Our target was a cystatin domain-containing protein from Flavobacterium, or possibly one domain of it.

Its sequence: MSNQTLASLEPIVGGWSEFQKLTVEDLLVFNKALEGYVGVKYTPTKVAIQIVAGTNYRFRCTASVPPYDDAYESVVKIIKPLEGDPYVVKITRI

The starting nanobody: EVQLVESGGGLVRAGGSLRLSCAASLRTFSFSSAVAGWFRQDPGKEREFVAAISRSDSYTSYPDSVKGRFTISKDNARNAVYLQMNNLKPEDTAVYYCAVEPYDSRTRERLEYWGQGTQVTVSS

Numbering runs sequentially along each chain, without an antibody scheme. The target's site centred on a helix from Val24 to Lys32, mixing hydrophobic and charged side chains, with an N-terminal loop nearby. Every structure and outcome here was a model's prediction, untested by experiment. Each trial modified the best design so far, the incumbent.

## Trial 1: position 109

Changing CDR3 glutamate 109 to isoleucine gave predicted binding superior to the starting design's. Both side chains only grazed the target around Ser8, but the neighbouring binder residue, Arg108, gained hydrogen bonds to the backbone of target Glu10. Perhaps removing a negative charge let the loop settle near that acid. The substitution was carried forward.

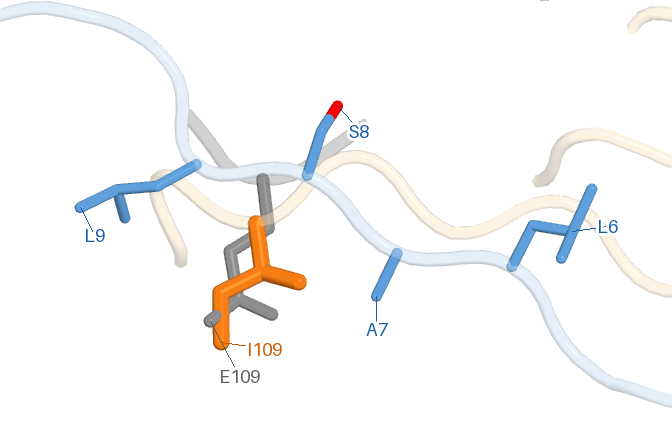
Glutamate 109 (old side chain, gray) to isoleucine (new, orange), with target Leu6 through Leu9 (blue). Each close-up shows one of several predicted models, with close polar atoms joined by dashes; the text goes by what most predictions agree on, which may be fewer bonds.

## Trial 2: position 113

With CDR3 tyrosine 113 changed to histidine, the variant looked like a worse binder than the incumbent in the model. Tyrosine had rested against target Thr5, whereas the smaller ring only brushed Asn3 and Gln4. The flanking binder residues lost backbone hydrogen bonds to target Gln4 and Leu6.

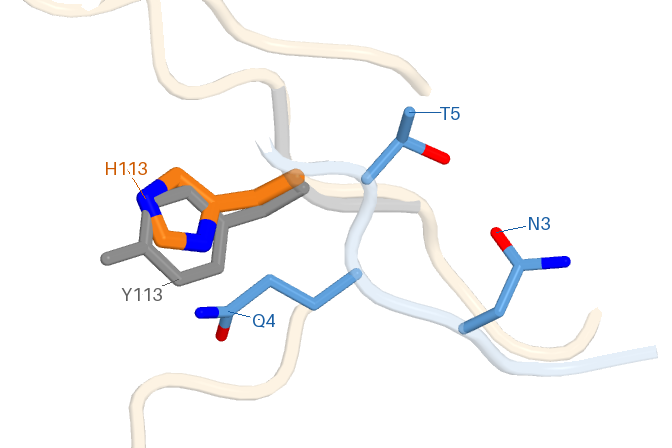
Tyrosine 113 to histidine, with target Asn3, Gln4 and Thr5.

## Trial 3: positions 54 and 101

When CDR2 serine 54 went to tyrosine and CDR3 glutamate 101 to histidine, the predicted interaction was greatly weakened. Serine had scarcely reached target Leu28, while glutamate had hydrogen-bonded to Thr23 and the Glu25 backbone. No reliable pose emerged to apportion the loss.

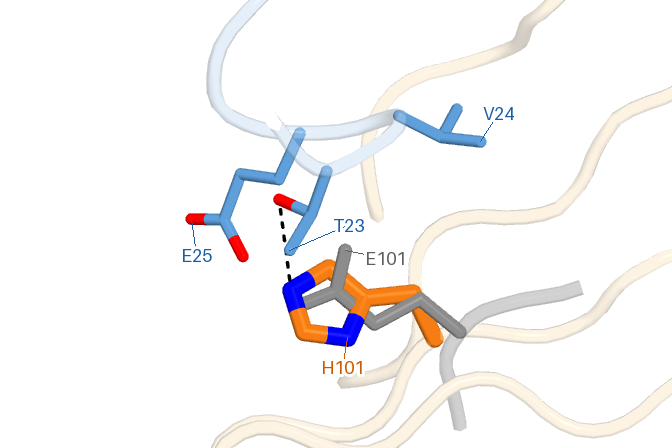
Glutamate 101 to histidine, with target Thr23, Val24 and Glu25.

## Trial 4: positions 59 and 101

With CDR2 tyrosine 59 changed to methionine and glutamate 101 to histidine, the modelled complex seemed more loosely bound. Methionine kept the packing against target Leu28 and Lys32 and reached Pro86, but lacked tyrosine's hydrogen bonds to Glu35 and the Lys32 backbone. Histidine bonded to Glu25 but lost Thr23. Either substitution could have been responsible.

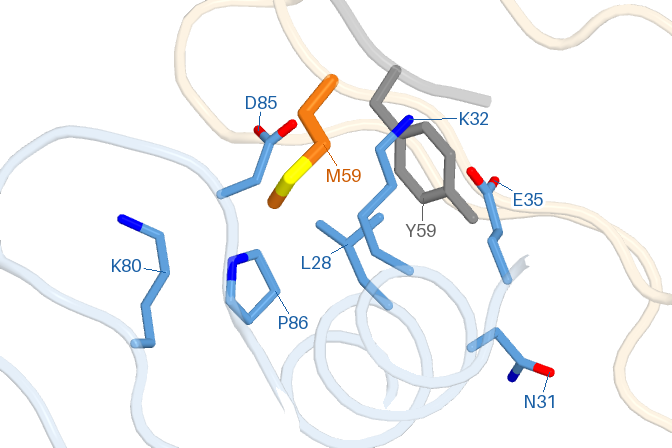
Tyrosine 59 to methionine, with target residues including Leu28, Lys32 and Pro86.

## Trial 5: position 113

Against the incumbent, the tyrosine 113 to arginine variant had inferior predicted binding. Arginine gave up the contact with target Thr5 and found no lasting replacement. The nanobody shifted, and its Arg108 lost the bonds to target Glu10.

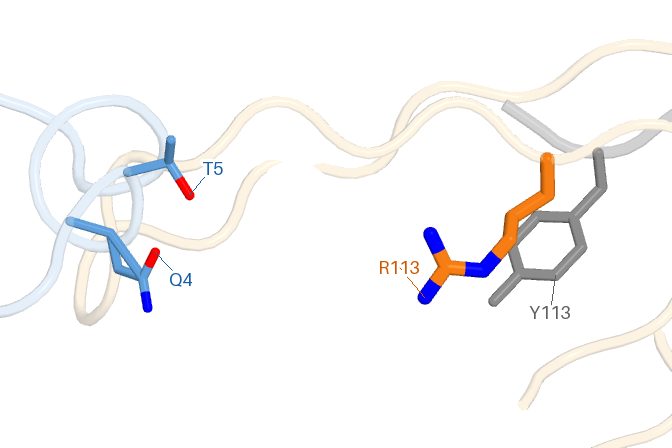
Tyrosine 113 to arginine, with target Gln4 and Thr5.

## Trial 6: position 101

Glutamate 101 to histidine, alone, looked like a far worse binder in the prediction. Histidine lay against target Thr23 and Glu25 without glutamate's hydrogen bonds. An acid beside Glu25 might seem repulsive, but carboxylates suit the exposed backbone NH groups at the start of a helix, and that benefit apparently dominated. The milder loss in trial 4 hinted that Met59 had helped there.

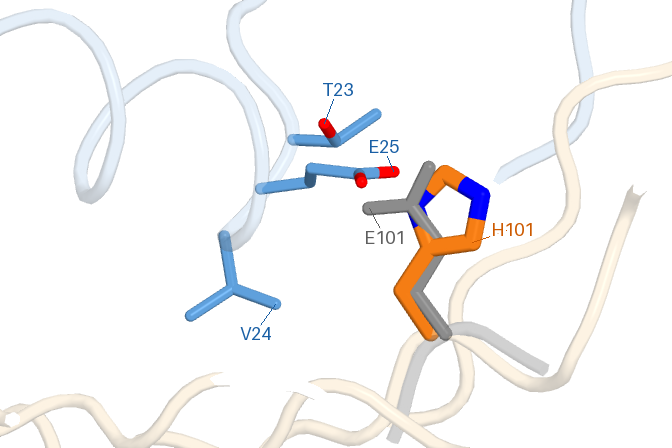
Glutamate 101 to histidine, with target Thr23 through Glu25.

## Trial 7: positions 101 and 111

With glutamate 101 changed to arginine and CDR3 leucine 111 to tyrosine, the computed interaction was sharply weakened. Leucine had touched target Ala7, and the variant had no dependable pose. Arginine cannot accept hydrogen bonds as glutamate did, a plausible cause, though neither substitution was isolated.

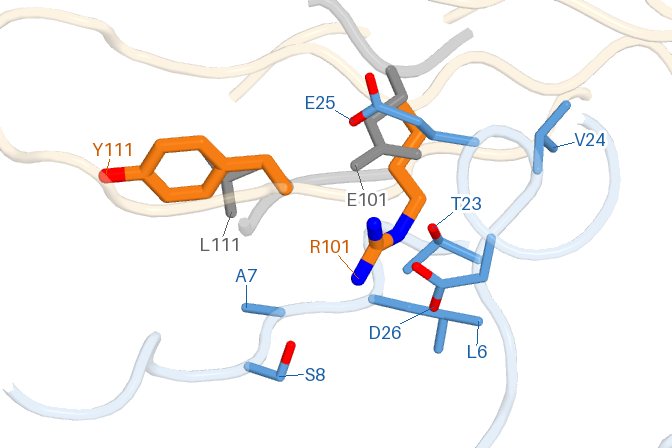
Glutamate 101 to arginine and leucine 111 to tyrosine, overlaid on the earlier pose, with target Ala7, Thr23 and Glu25.

## Trial 8: position 54

With serine 54 to tyrosine alone, the predicted complex seemed looser. Tyrosine reached much further than serine, touching target Glu25, Leu28 and Lys80 and hydrogen-bonding to Glu25. However, binder Tyr59, Arg108 and Arg110 lost contacts, suggesting that the added bulk disturbed the fit elsewhere.

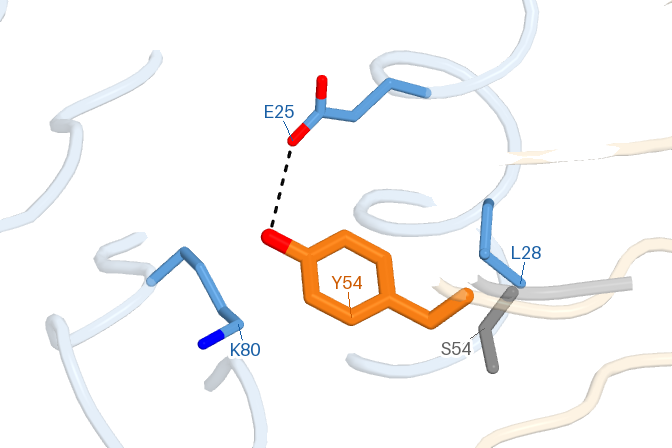
Serine 54 to tyrosine, with target Glu25, Leu28 and Lys80.

## Trial 9: position 113

The tyrosine 113 to glutamine variant was predicted to bind less well than the incumbent. The contact with target Thr5 disappeared, the pose moved, and CDR3 lost backbone bonds to target Ser8 and Glu10. A flexible polar side chain seemed a poor substitute for the large ring.

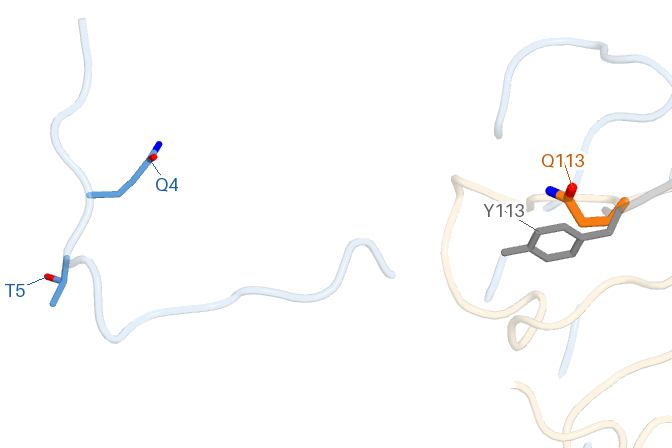
Tyrosine 113 to glutamine, with target Gln4 and Thr5.

## Trial 10: positions 52 and 54

Changing CDR2 alanine 52 to glycine and serine 54 to valine produced what looked, computationally, like a far worse binder. Glycine removed the methyl group that had met target Leu28, and valine added branching nearby. Without a trustworthy pose, the cause stayed uncertain.

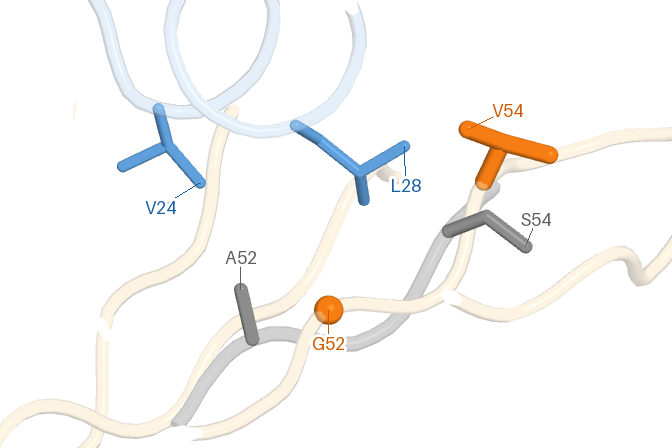
Alanine 52 to glycine and serine 54 to valine, with target Val24 and Leu28.

## Trial 11: positions 35 and 55

When CDR1 valine 35 became glutamate and CDR2 arginine 55 became lysine, the modelled interaction was much weakened. The new glutamate retained valine's packing on target Val24 and Glu25 but brought like charges together. Lysine, though positive, lost arginine's salt bridge to Glu25. Both plausibly hurt.

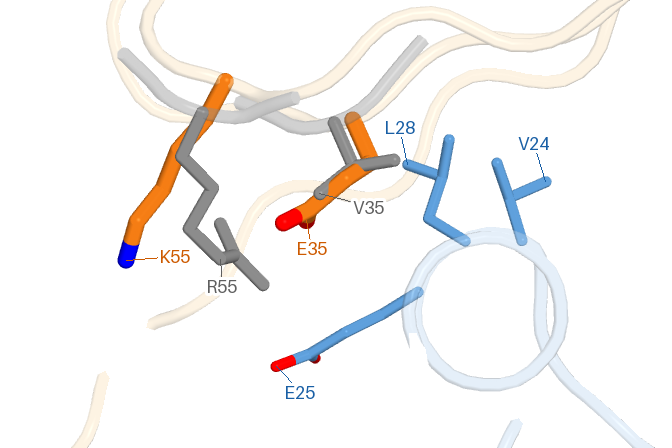
Valine 35 to glutamate and arginine 55 to lysine, with target Val24, Glu25 and Leu28.

## Trial 12: position 35

With valine 35 to leucine, the complex seemed far more loosely bound in the model, which could not place the nanobody reliably. Valine had sat against target Val24 and Glu25. Since both longer replacements featured in large losses, space there was probably tight.

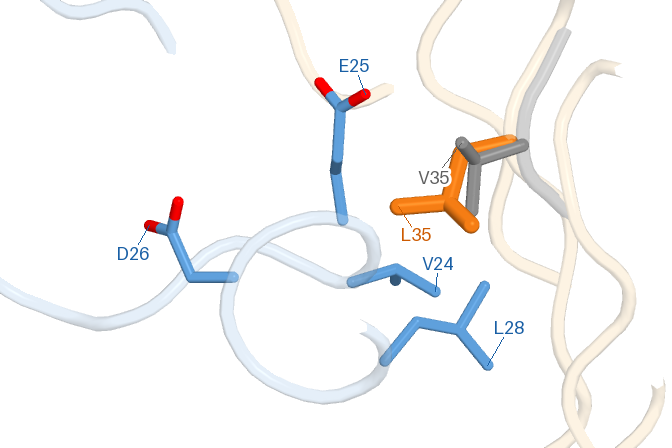
Valine 35 to leucine, overlaid on the earlier pose, with target Val24, Glu25 and Leu28.

## Trial 13: positions 112 and 113

Changing CDR3 glutamate 112 to isoleucine and tyrosine 113 to aspartate gave far inferior predicted binding. Isoleucine still touched target Val24 but lost glutamate's hydrogen bond to its backbone, along with the Thr23 and Leu6 contacts. Aspartate left Thr5, and the pose shifted. The two effects could not be separated.

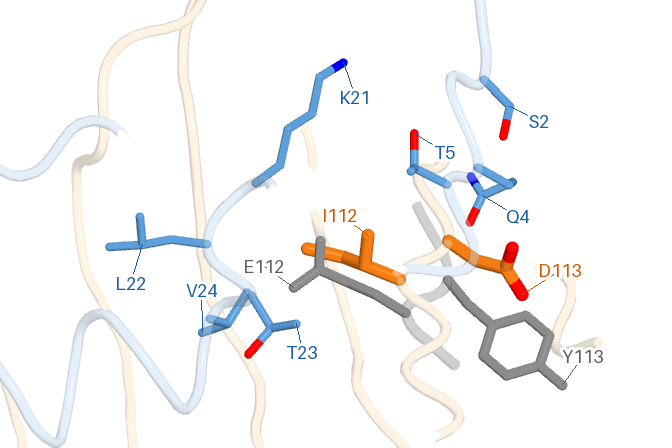
Glutamate 112 to isoleucine and tyrosine 113 to aspartate, with target Thr5, Thr23 and Val24.

## Trial 14: positions 55 and 113

The variant with arginine 55 to histidine and tyrosine 113 to glutamine looked like a much worse binder, with no credible predicted pose. Glutamine alone had cost less, which implicated histidine. Shorter and mostly neutral, it would struggle to replace arginine's salt bridge to target Glu25.

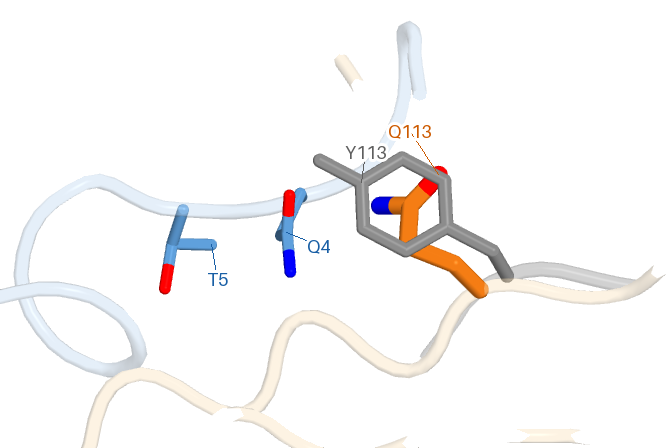
Tyrosine 113 to glutamine, with target Gln4 and Thr5.

## Trial 15: position 110

In the CDR3 arginine 110 to asparagine variant, the computed interaction was weakened. Arginine had formed a salt bridge with target Asp26, bonded to Ser8, and lain against Glu10 and Ile49. Asparagine, lacking that reach and charge, merely skimmed Thr5 in a displaced pose.

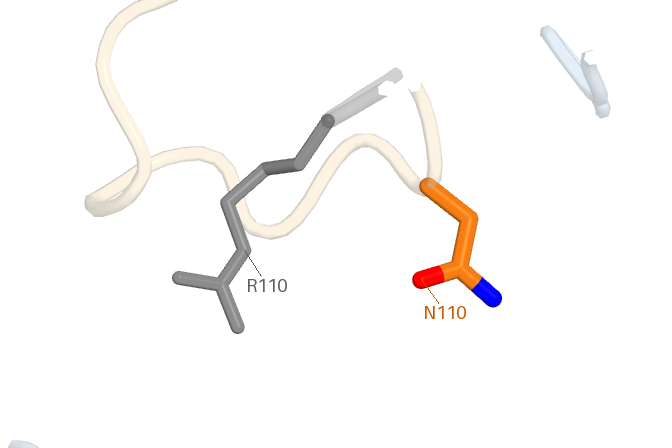
Arginine 110 to asparagine, with the old binder overlaid on the new pose and no target residue near enough to draw.

## Trial 16: positions 59 and 111

With tyrosine 59 changed to methionine and leucine 111 to arginine, the modelled complex seemed more tightly bound. Methionine traded tyrosine's hydrogen bonds for wider packing, across target Leu28, Lys32, Asp85 and Pro86, and framework Lys67 formed a salt bridge with target Glu35, tyrosine's former partner. Arginine touched Thr5 where leucine had touched Ala7. Neither substitution could take sole credit, and both entered the incumbent.

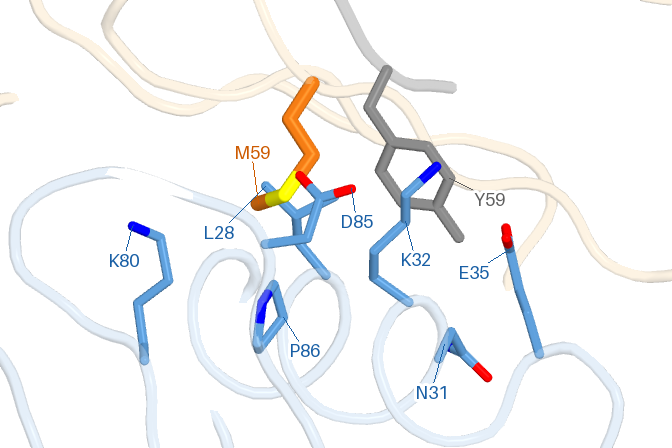
Tyrosine 59 to methionine, with target Leu28, Lys32, Asp85 and Pro86 among those drawn.

## Trial 17: positions 34 and 113

Changing CDR1 alanine 34 to leucine and tyrosine 113 to tryptophan gave predicted binding superior to the incumbent's. Position 34 made no lasting target contact before or after, and tryptophan lost tyrosine's contact with Thr5. Binder Ser61 gained packing and a hydrogen bond with target Leu28. Direct contacts did not explain the gain, though either residue might have supported the nanobody's own loops. Both were kept.

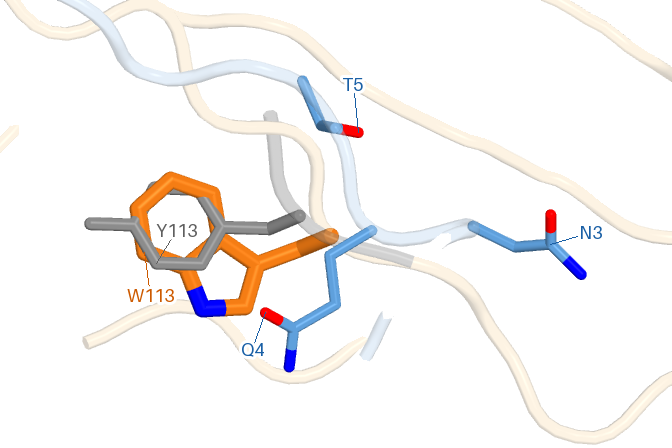
Tyrosine 113 to tryptophan, with target Asn3, Gln4 and Thr5.

## What the target wants

The best design carried Leu34, Met59, Ile109, Arg111 and Trp113, and was predicted to bind far better than the starting nanobody.

Its sequence: EVQLVESGGGLVRAGGSLRLSCAASLRTFSFSSLVAGWFRQDPGKEREFVAAISRSDSMTSYPDSVKGRFTISKDNARNAVYLQMNNLKPEDTAVYYCAVEPYDSRTRIRREWWGQGTQVTVSS

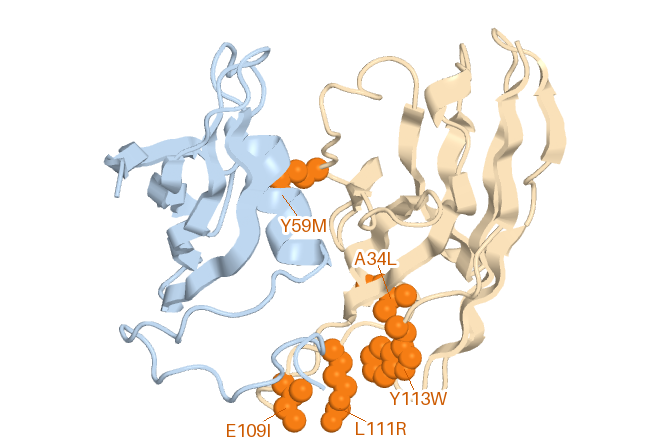
The final complex, with target in pale blue, binder in pale orange and substituted side chains as orange spheres.

The predictions favored a close hydrophobic fit over the target's Val24, Leu27 and Leu28, supplied by binder Val35, Phe39, Phe49, Ala52 and Met59. They favored hydrogen-bond acceptors at the start of the helix, from binder Glu101 and Glu112, and long positive side chains for the target's acids: Arg55 for Glu25, Arg110 for Asp26 and Lys67 for Glu35. At the edge, they preferred isoleucine to glutamate at binder position 109 and a large aromatic at 113, even without steady contact.

They argued against extra bulk at binder positions 35 and 54, shortening the two salt-bridging arginines, and replacing Glu101 merely because it sat near another acid.